# A minibinder against Pseudomonas thioredoxin, side chain by side chain

The target was thioredoxin from an unclassified Pseudomonas: MPLIPVHGLSDLRELLESTRRQHPSLLLVGSQQWPPCVELQPKIALLATVLPEIRFYAFNVDDYEEDFLHIPLMELFSARQIKYLPSQVLLPCNGEARVISTANVQEIEQELADMH

The starting design was a 93-residue minibinder: NLLEKRKKRKRIKRLIKKAKKIRKIAKKELKKKEGINLDRVQIAIIFLEHGLWMLKKMAKDDPELLKKIEKLEKELKEIEKKHEKAVAKAAAQ

Modelled complex:
Amino acid sequence: MPLIPVHGLSDLRELLESTRRQHPSLLLVGSQQWPPCVELQPKIALLATVLPEIRFYAFNVDDYEEDFLHIPLMELFSARQIKYLPSQVLLPCNGEARVISTANVQEIEQELADMH
Amino acid sequence: NLLEKRKKRKRIKRLIKKAKKIRKIAKKELKKKEGINLDRVQIAIIFLEHGLWMLKKMAKDDPELLKKIEKLEKELKEIEKKHEKAVAKAAAQ
């Protein structure tokens, strides 16, 4: 299953603010052009194929309209402690979104395995 | 074609203005005497690093706009140095 794109600030905010979800999920916040994100994305896509119970979302900062320097988006990142590109956000079925700092796929996989 | 070039140049100019606003946000935060939000500055730096990198690619054939973008990159490096010092100072406390 390919990553589910998140379009727009409103959908992103709702995904981050919800504390009840039908599926444990991972949100990948990144860029389709920024080299560290480009390096990580195929590894996460592979992970999505082996963890079908988990919903994988992607938010692409490049495509937020014509405005990848979007100040309200920057303020949302600040409010949610999304401090890096790429950033990975765990979205448990019950609980708050949790940003993890690691871009190591094995560590990400372990975090997903521990999430319920 | 000329219309597409004009639209692209206009878009780059708008984005340069937004980069300048983000730079001001970071500089204003770093000038606070107390309660500096270091995470907000870090995020502003990330947006500027990524955004200016994107802008340089878009403006690669426009030397005038490239000069403006490169000036912002120099200013970003100064912000990064001040932020690094502020982070180090906070960690020592």
């Amino acid at each position: 299953m390919p990553l589910i794109p998140v379009h727009g600030l409103s959908d992103l905010r709702e995904l981050l603010e919800s504390t009840r979800r039908q599926h444990p999920s991972l949100l990948l916040v990144g860029s389709q052009q920024w080299p560290p994100c480009v390096e990580l994305q195929p590894k996460i896509a592979l992970l999505a194929t082996v963890l079908p119970e988990i919903r994988f979302y992607a938010f692409n900062v490049d495509d937020y309209e014509e405005d990848f320097l979007h100040i309200p988006l920057m303020e949302l990142f600040s409010a949610r402690q999304i401090k890096y590109l790429p950033s990975q956000v765990l979205l448990p079925c019950n609980g708050e979104a949790r940003v993890i700092s690691t871009a190591n796929v094995q560590e990400i996989e372990q975090e997903l395995a521990d999430m319920h | 074609n000329l219309l597409e070039k004009r639209k692209k140049r206009k878009r780059i100019k708008r984005l340069i203005k937004k980069a300048k606003k983000i730079r001001k946000i970071a500089k204003k935060e770093l000038k606070k005497k107390e309660g500096i939000n270091l995470d907000r500055v870090q995020i502003a730096i990330i947006f500027l690093e990524h955004g200016l990198w994107m802008l340089k690619k878009m403006a690669k054939d426009d030397p005038e706009l490239l000069k403006k973008i490169e000036k912002l990159e120099k200013e970003l490096k100064e912000i990064e140095k001040k932020h690094e010092k502020a982070v180090a100072k906070a960690a020592a406390q």

Every structure and effect on binding here is a computed estimate, and none was measured.

The binder presented two helices to the target. Helix 1 ran along target residues 66 to 74, resting Leu15, Ile22 and Ile25 against a hydrophobic stretch formed by the target's Phe68, Leu69, Ile71 and Met74. Binder Arg14 and Lys18 paired with target Glu66 and Asp67.

Helix 2 began with salt bridges from Asp39 and Arg40 to target Lys83 and Glu75. Binder Ile43, Ile46 and Phe47 covered the area around target Phe77 and Leu85. Further along, binder His50 hydrogen-bonded to target Ser31 and Asp62, and binder Trp53 lay against the target's Gln33, Trp34 and Pro35. Each candidate was built on, and compared with, the best design so far, which I call the baseline.

## Candidate 1

The R14M/D39H/R40D/E49G variant was predicted to lose a great deal of affinity. Binder Arg14, Asp39 and Arg40 had each formed a salt bridge, while Glu49 only grazed target Trp34. The variant could not be placed reliably, but removing those charge pairs and putting an acid near target Glu75 plausibly hurt.

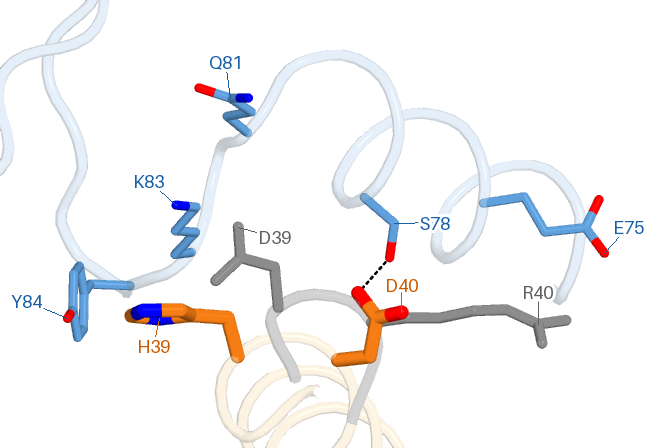
D39H and R40D, with old side chains in gray and new ones in orange, beside target Glu75, Ser78 and Lys83 in blue. Each close-up shows one of several predicted models, with close polar atoms joined by dashes; a bond that most other predictions lack is treated as absent in the text.

## Candidate 2

With R11Y/L15F, the modelled complex seemed far more loosely bound. Binder Arg11 had hydrogen-bonded to the backbone of target Glu66, and binder Leu15 had nestled against target Asp67, Phe68 and Leu69. No convincing arrangement emerged, so I can only suspect that the rigid aromatic rings fitted this loop poorly.

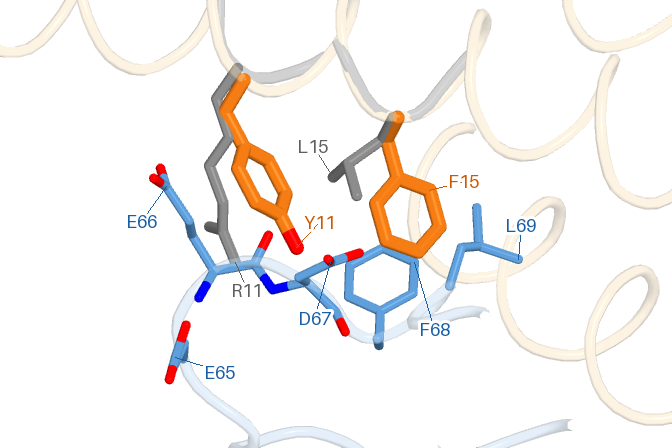
R11Y and L15F, overlaid on the earlier design's pose, beside target residues Glu65 to Leu69.

## Candidate 3

When D39E/G51F was made, predicted binding went down sharply. Glutamate preserved the charge that had paired binder Asp39 with target Lys83, though on a longer arm. Binder Gly51 had just brushed target Phe68 and Leu69, perhaps leaving no room for a ring. With the binder's placement uncertain, neither substitution could be singled out.

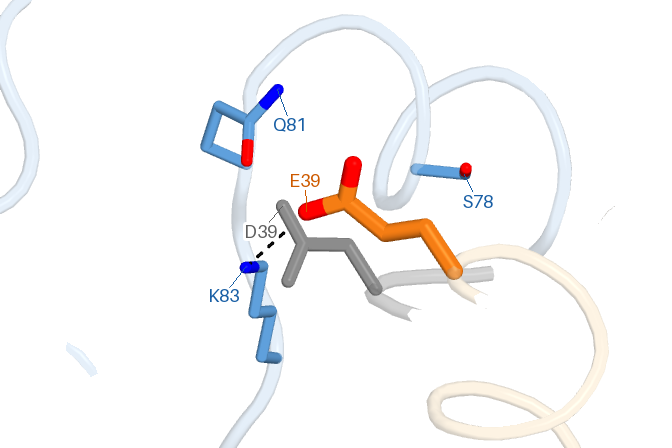
D39E with target Ser78, Gln81 and Lys83.

## Candidate 4

The thing to know about E34K/I46L/K68Q/E80K is that it strengthened the predicted interaction. Binder Ile46 had touched only target Leu85, whereas Leu46 also reached the neighbouring Tyr84, and binder Gln42 settled against target Lys83. Leucine branches further from the backbone, which may have suited this loop. The other substitutions made no lasting target contact, but they increased the binder's net positive charge and may have contributed. All four were carried into the new baseline.

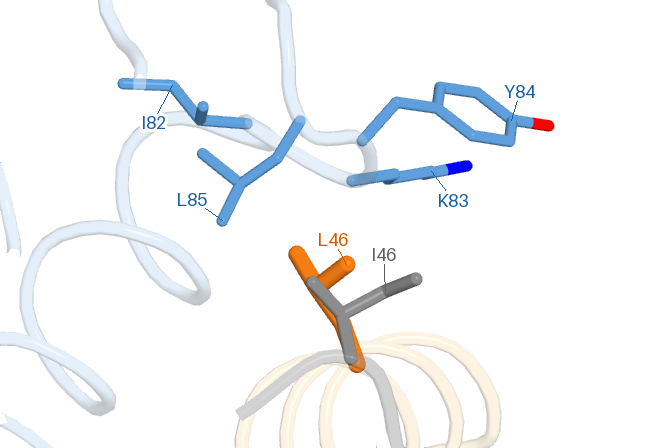
I46L with target Ile82, Lys83, Tyr84 and Leu85.

## Candidate 5

Consider K18V/G51Y. Relative to the baseline, computed affinity was greatly lowered. Valine could not keep binder Lys18's salt bridge to target Asp67. Both new residues met target His70, and Tyr51 hydrogen-bonded to the backbone of target Val61. However, binder Leu15 left target Asp67 and Leu69, and binder Lys21 left target Ile71, suggesting that helix 1 had been unseated.

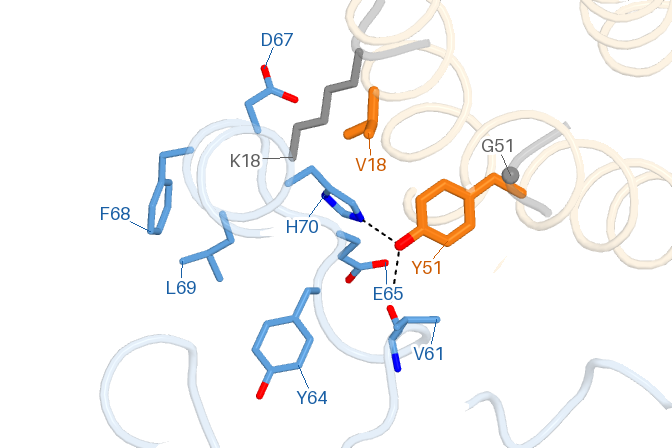
K18V and G51Y with target Val61, Asp67, Phe68, Leu69 and His70.

## Candidate 6

The A19K/I43L/L46A/E49K variant lost much of its predicted affinity. Binder Ile43 and Leu46 had packed on the surface between target Phe77 and Leu85, while binder Ala19 and Glu49 had skimmed target Leu69 and Trp34. There was no dependable complex to inspect, but placing lysines beside hydrophobic groups while thinning the packing was probably costly.

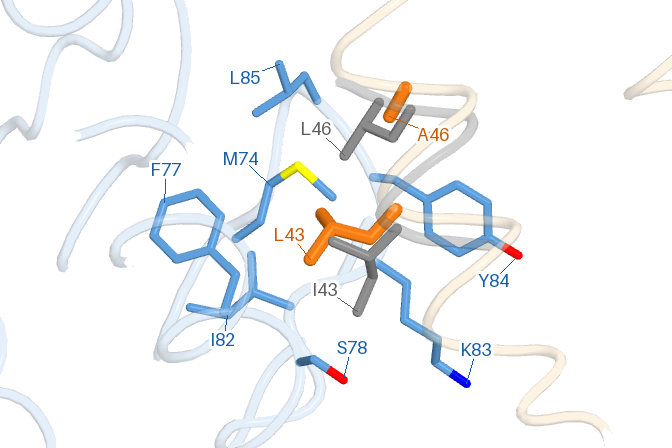
I43L and L46A with target Phe77, Ile82, Tyr84 and Leu85.

## Candidate 7

With R14Q/L15F/G51E/L55E, the complex was predicted to be much more loosely bound. Binder Arg14 had no persistent contact in this baseline, but Leu15, Gly51 and Leu55 all bordered target Phe68. The variant found no well-defined position. My reading is that carboxylates, which are expensive to strip of water, suited that oily patch badly, and the larger Phe15 may have added strain.

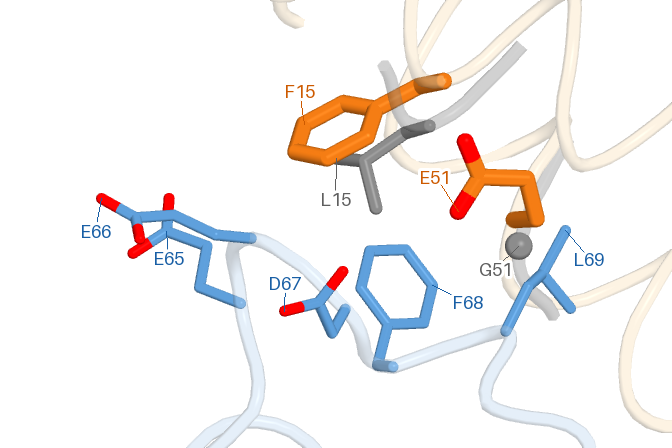
L15F and G51E with target Asp67, Phe68 and Leu69.

## Candidate 8

Making R14N/K18G/W53N/L55W sent expected binding down. Binder Trp53 had spread across target Gln33, Trp34 and Pro35, whereas asparagine scarcely reached Gln33. Glycine at binder position 18 gave up the salt bridge to target Asp67, and Trp55 lay on target Leu69 where leucine had met Phe68. Binder position 14 remained unengaged. The missing ring at 53 and the missing charge pair are both plausible causes.

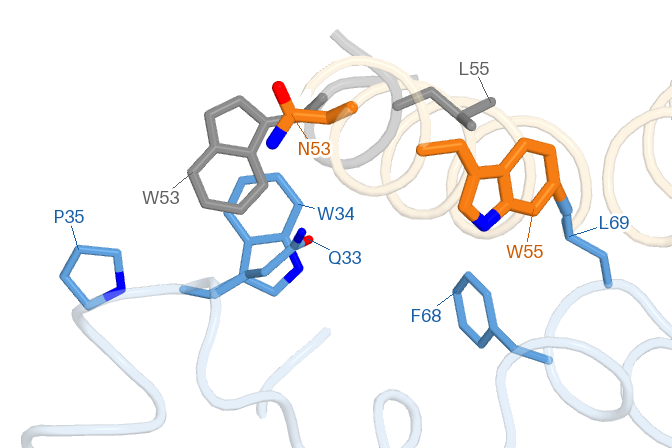
W53N and L55W with target Gln33, Trp34, Pro35, Phe68 and Leu69.

## Candidate 9

The main point about I43L/F47L is that it severely weakened the modelled interaction. Binder Ile43 and Phe47 had both leaned on target Phe77, with the binder's ring also covering target Leu73 and Met74. Both positions stayed hydrophobic, yet no trustworthy binding mode appeared, which suggests that shape mattered here as well.

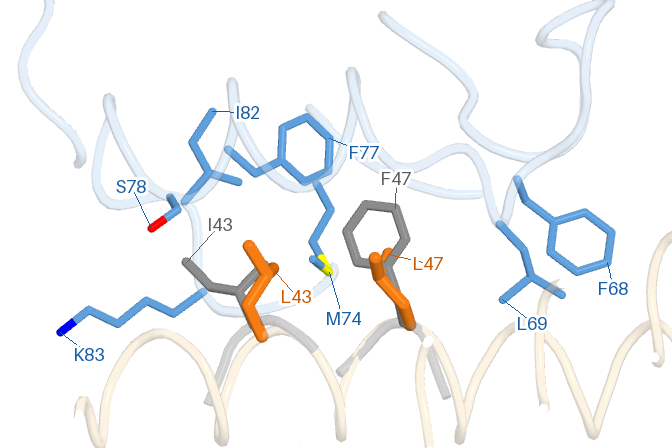
I43L and F47L with target Met74, Phe77, Ser78 and Ile82.

## Candidate 10

Take R6K/R40K/L46F/M54R. Predicted affinity fell far below the baseline's. Binder Arg54 kept methionine's contact with target Phe68 and added salt bridges to target Asp62 and Glu65, but binder His50 lost its hydrogen bond to that same Asp62 and its packing on target Leu85. Binder Lys40 dropped the bridge to target Glu75, Phe46 missed target Tyr84, and position 6 stayed out of contact. The new charge pairs apparently did not repay these losses.

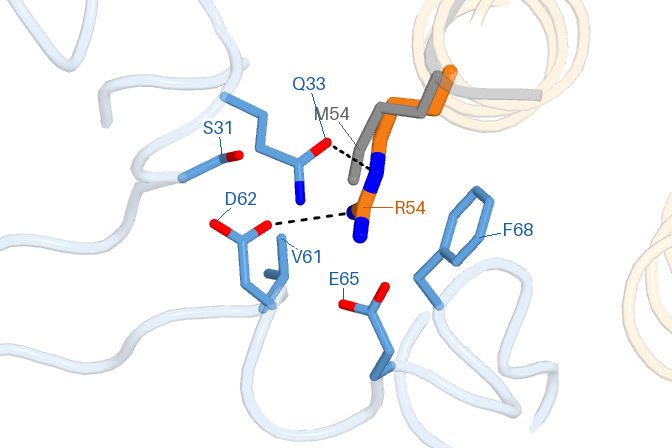
M54R with target Gln33, Asp62, Glu65 and Phe68.

## Candidate 11

The K21S/I43H/L46F/E49Q variant was computed to lose affinity. Binder His43 stayed on target Phe77 and Ser78 and hydrogen-bonded to the backbone of target Ile82, while binder Phe46 extended to target Phe77 and Lys83. Against that, binder Asp39 lost its bridge to target Lys83, Ser21 hardly reached target Ile71, Ile22 left target Met74, and Gln49 had no regular partner. Local gains seem to have been outweighed by loosening around them.

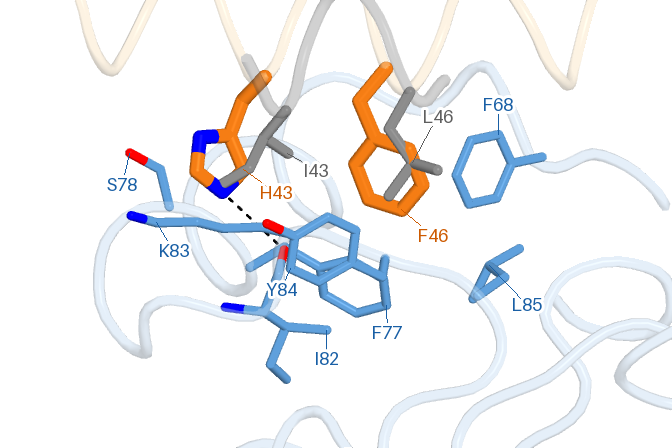
I43H and L46F with target Phe77, Ser78, Ile82, Lys83 and Tyr84.

## Candidate 12

With Q42W/L46M/G51K/M54V, the predicted complex seemed far less tightly bound. Binder Gln42 and Leu46 had lined the target loop from Lys83 to Leu85, and binder Met54 had spanned target Gln33, Asp62 and Phe68. The new geometry was too uncertain to explain the result, although this was another large drop involving a side chain added at binder Gly51.

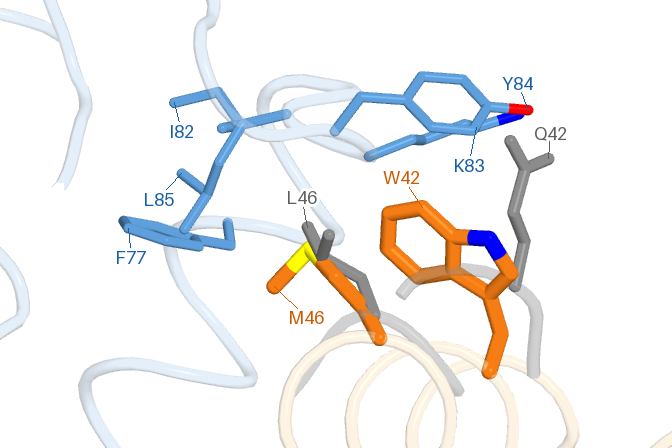
L46M and Q42W with target Phe77, Lys83, Tyr84 and Leu85.

## Candidate 13

When R40K/F47L was introduced, modelled binding dropped steeply. Despite keeping the charge, binder Lys40 again failed to pair with target Glu75, perhaps lacking arginine's reach. Binder Leu47 retained target Met74 and Phe77 but lost Leu73, and binder Ile22 came away from target Ile71 and Met74. These conservative-looking substitutions thus disturbed contacts on both helices.

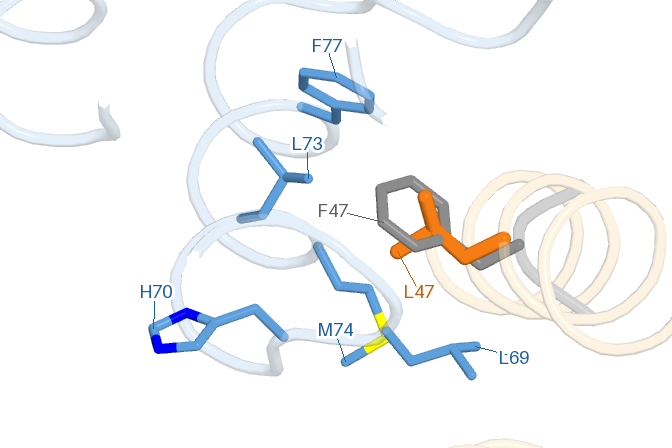
F47L with target Leu69, Leu73, Met74 and Phe77.

## Candidate 14

What I22L/I43V/L46N/F47Y did was weaken the predicted interaction. Binder Leu22 kept only target Met74, losing Leu69 and Ile71. Binder Val43 gained target Met74 but lost Phe77 and Ile82, and binder Asn46 traded packing on target Leu85 for a hydrogen bond to the backbone of target Lys83. Binder Tyr47 added target Leu69, which apparently could not offset the hydrophobic cover surrendered elsewhere.

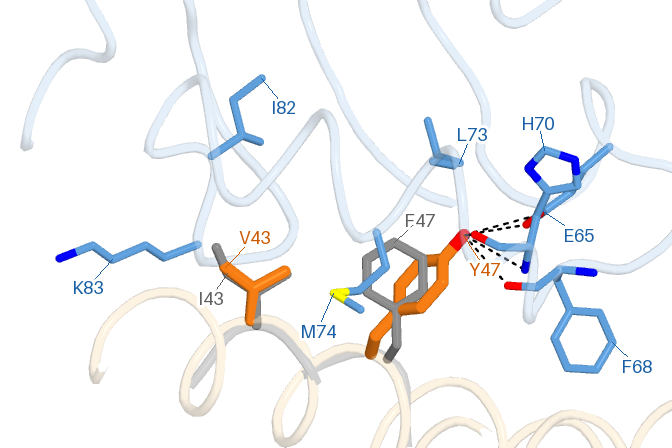
F47Y and I43V with target Leu73, Met74, Ile82 and Lys83.

## Candidate 15

Consider R6L/I43A. Relative to the baseline, predicted affinity was greatly raised. Binder Ala43 kept target Phe77 and Ser78 while releasing Ile82 and Lys83. Around it, the backbone of binder Arg40 hydrogen-bonded to target Ser78, and binder Gln42 to the backbone of target Lys83. Binder Asp39 exchanged its salt bridge with target Lys83 for contact with target Gln81.

I infer that a methyl group let this end of helix 2 seat more closely. Valine had not brought such a gain, but it is bulkier and came with other interface changes. Binder position 6 made no stable contact before or after, though its contribution was not tested separately. Both substitutions were carried into the baseline.

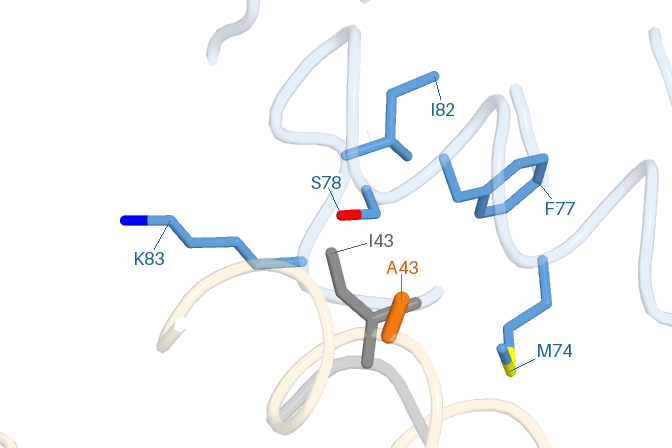
I43A with target Phe77, Ser78, Ile82 and Lys83.

## Candidate 16

The L15Q/K18R/R40Y/L46M variant lost affinity in the prediction. Binder Gln15 added hydrogen bonds to target Asp67 and the Leu69 backbone, binder Arg18 preserved the bridge to target Asp67, and binder Met46 added target Lys83. Binder Tyr40 replaced the salt bridge to target Glu75 with a hydrogen bond, while binder Ala43 slipped off target Phe77. With gains and losses so mixed, the contacts did not clearly explain the decline.

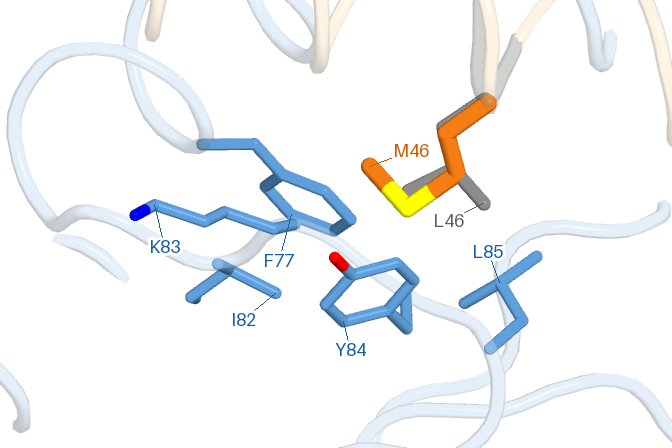
L46M with target Phe77, Lys83, Tyr84 and Leu85.

## Candidate 17

With R11A/M54Y, the computed complex seemed more loosely bound. Alanine removed binder Arg11's hold on target Glu66. Binder Tyr54 hydrogen-bonded to target Glu65 but abandoned methionine's contact with target Phe68, and binder Leu15, Leu55 and Met58 lost that ring too. Breaking up this hydrophobic cluster probably cost more than the new bond returned.

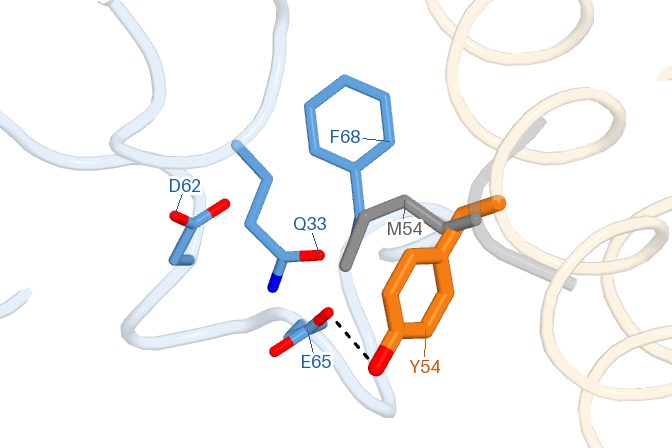
M54Y with target Gln33, Asp62, Glu65 and Phe68.

## Candidate 18

When I22V/F47W was made, predicted binding went down. The shorter binder Val22 no longer reached target Leu69. Binder Trp47 kept phenylalanine's partners and hydrogen-bonded to the backbone of target His70. Yet binder Ala43 lost target Phe77, His50 lost target Phe68, and Arg11 lost its bond to target Glu66, so the larger ring may have shifted the fit.

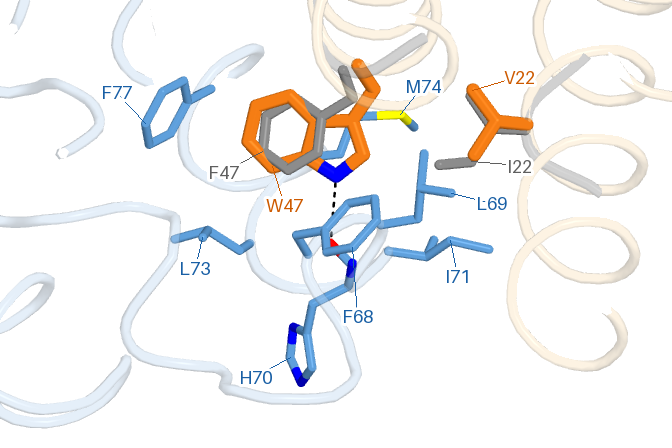
F47W and I22V with target Leu69, His70, Ile71, Met74 and Phe77.

## What this target wants from a binder

The best design was candidate 15, which carried R6L/E34K/I43A/I46L/K68Q/E80K and was predicted to bind far better than the start, with a confidently modelled interface.

Its sequence was: NLLEKLKKRKRIKRLIKKAKKIRKIAKKELKKKKGINLDRVQAAILFLEHGLWMLKKMAKDDPELLKQIEKLEKELKEIKKKHEKAVAKAAAQ

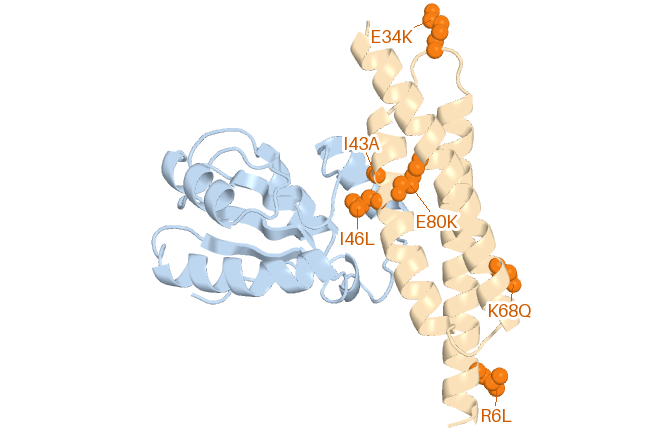
The final complex, with the target in pale blue, the binder in pale orange and side chains that differ from the start as orange spheres.

The predictions favored a closely fitted hydrophobic face on binder helix 2: a small alanine at 43, leucine at 46 and phenylalanine at 47, all meeting target Phe77. They also favored binder Leu15, Met54, Leu55 and Met58 around target Phe68, binder Ile22 across target Leu69, Ile71 and Met74, and the rings of binder His50 and Trp53 beside target Trp34.

At the rim, the preferred binder had Lys18 and Arg40 pairing with target Asp67 and Glu75, and its Arg11, Asp39 and Gln42 supplied hydrogen bonds.

The predictions disfavored every candidate that replaced binder Gly51, Phe47, Arg40, Leu15 or Met54, although those substitutions always came with others, so individual blame remains an inference. They also argued against adding a hydrogen bond or salt bridge at the expense of existing packing, particularly around target Phe68 and Phe77.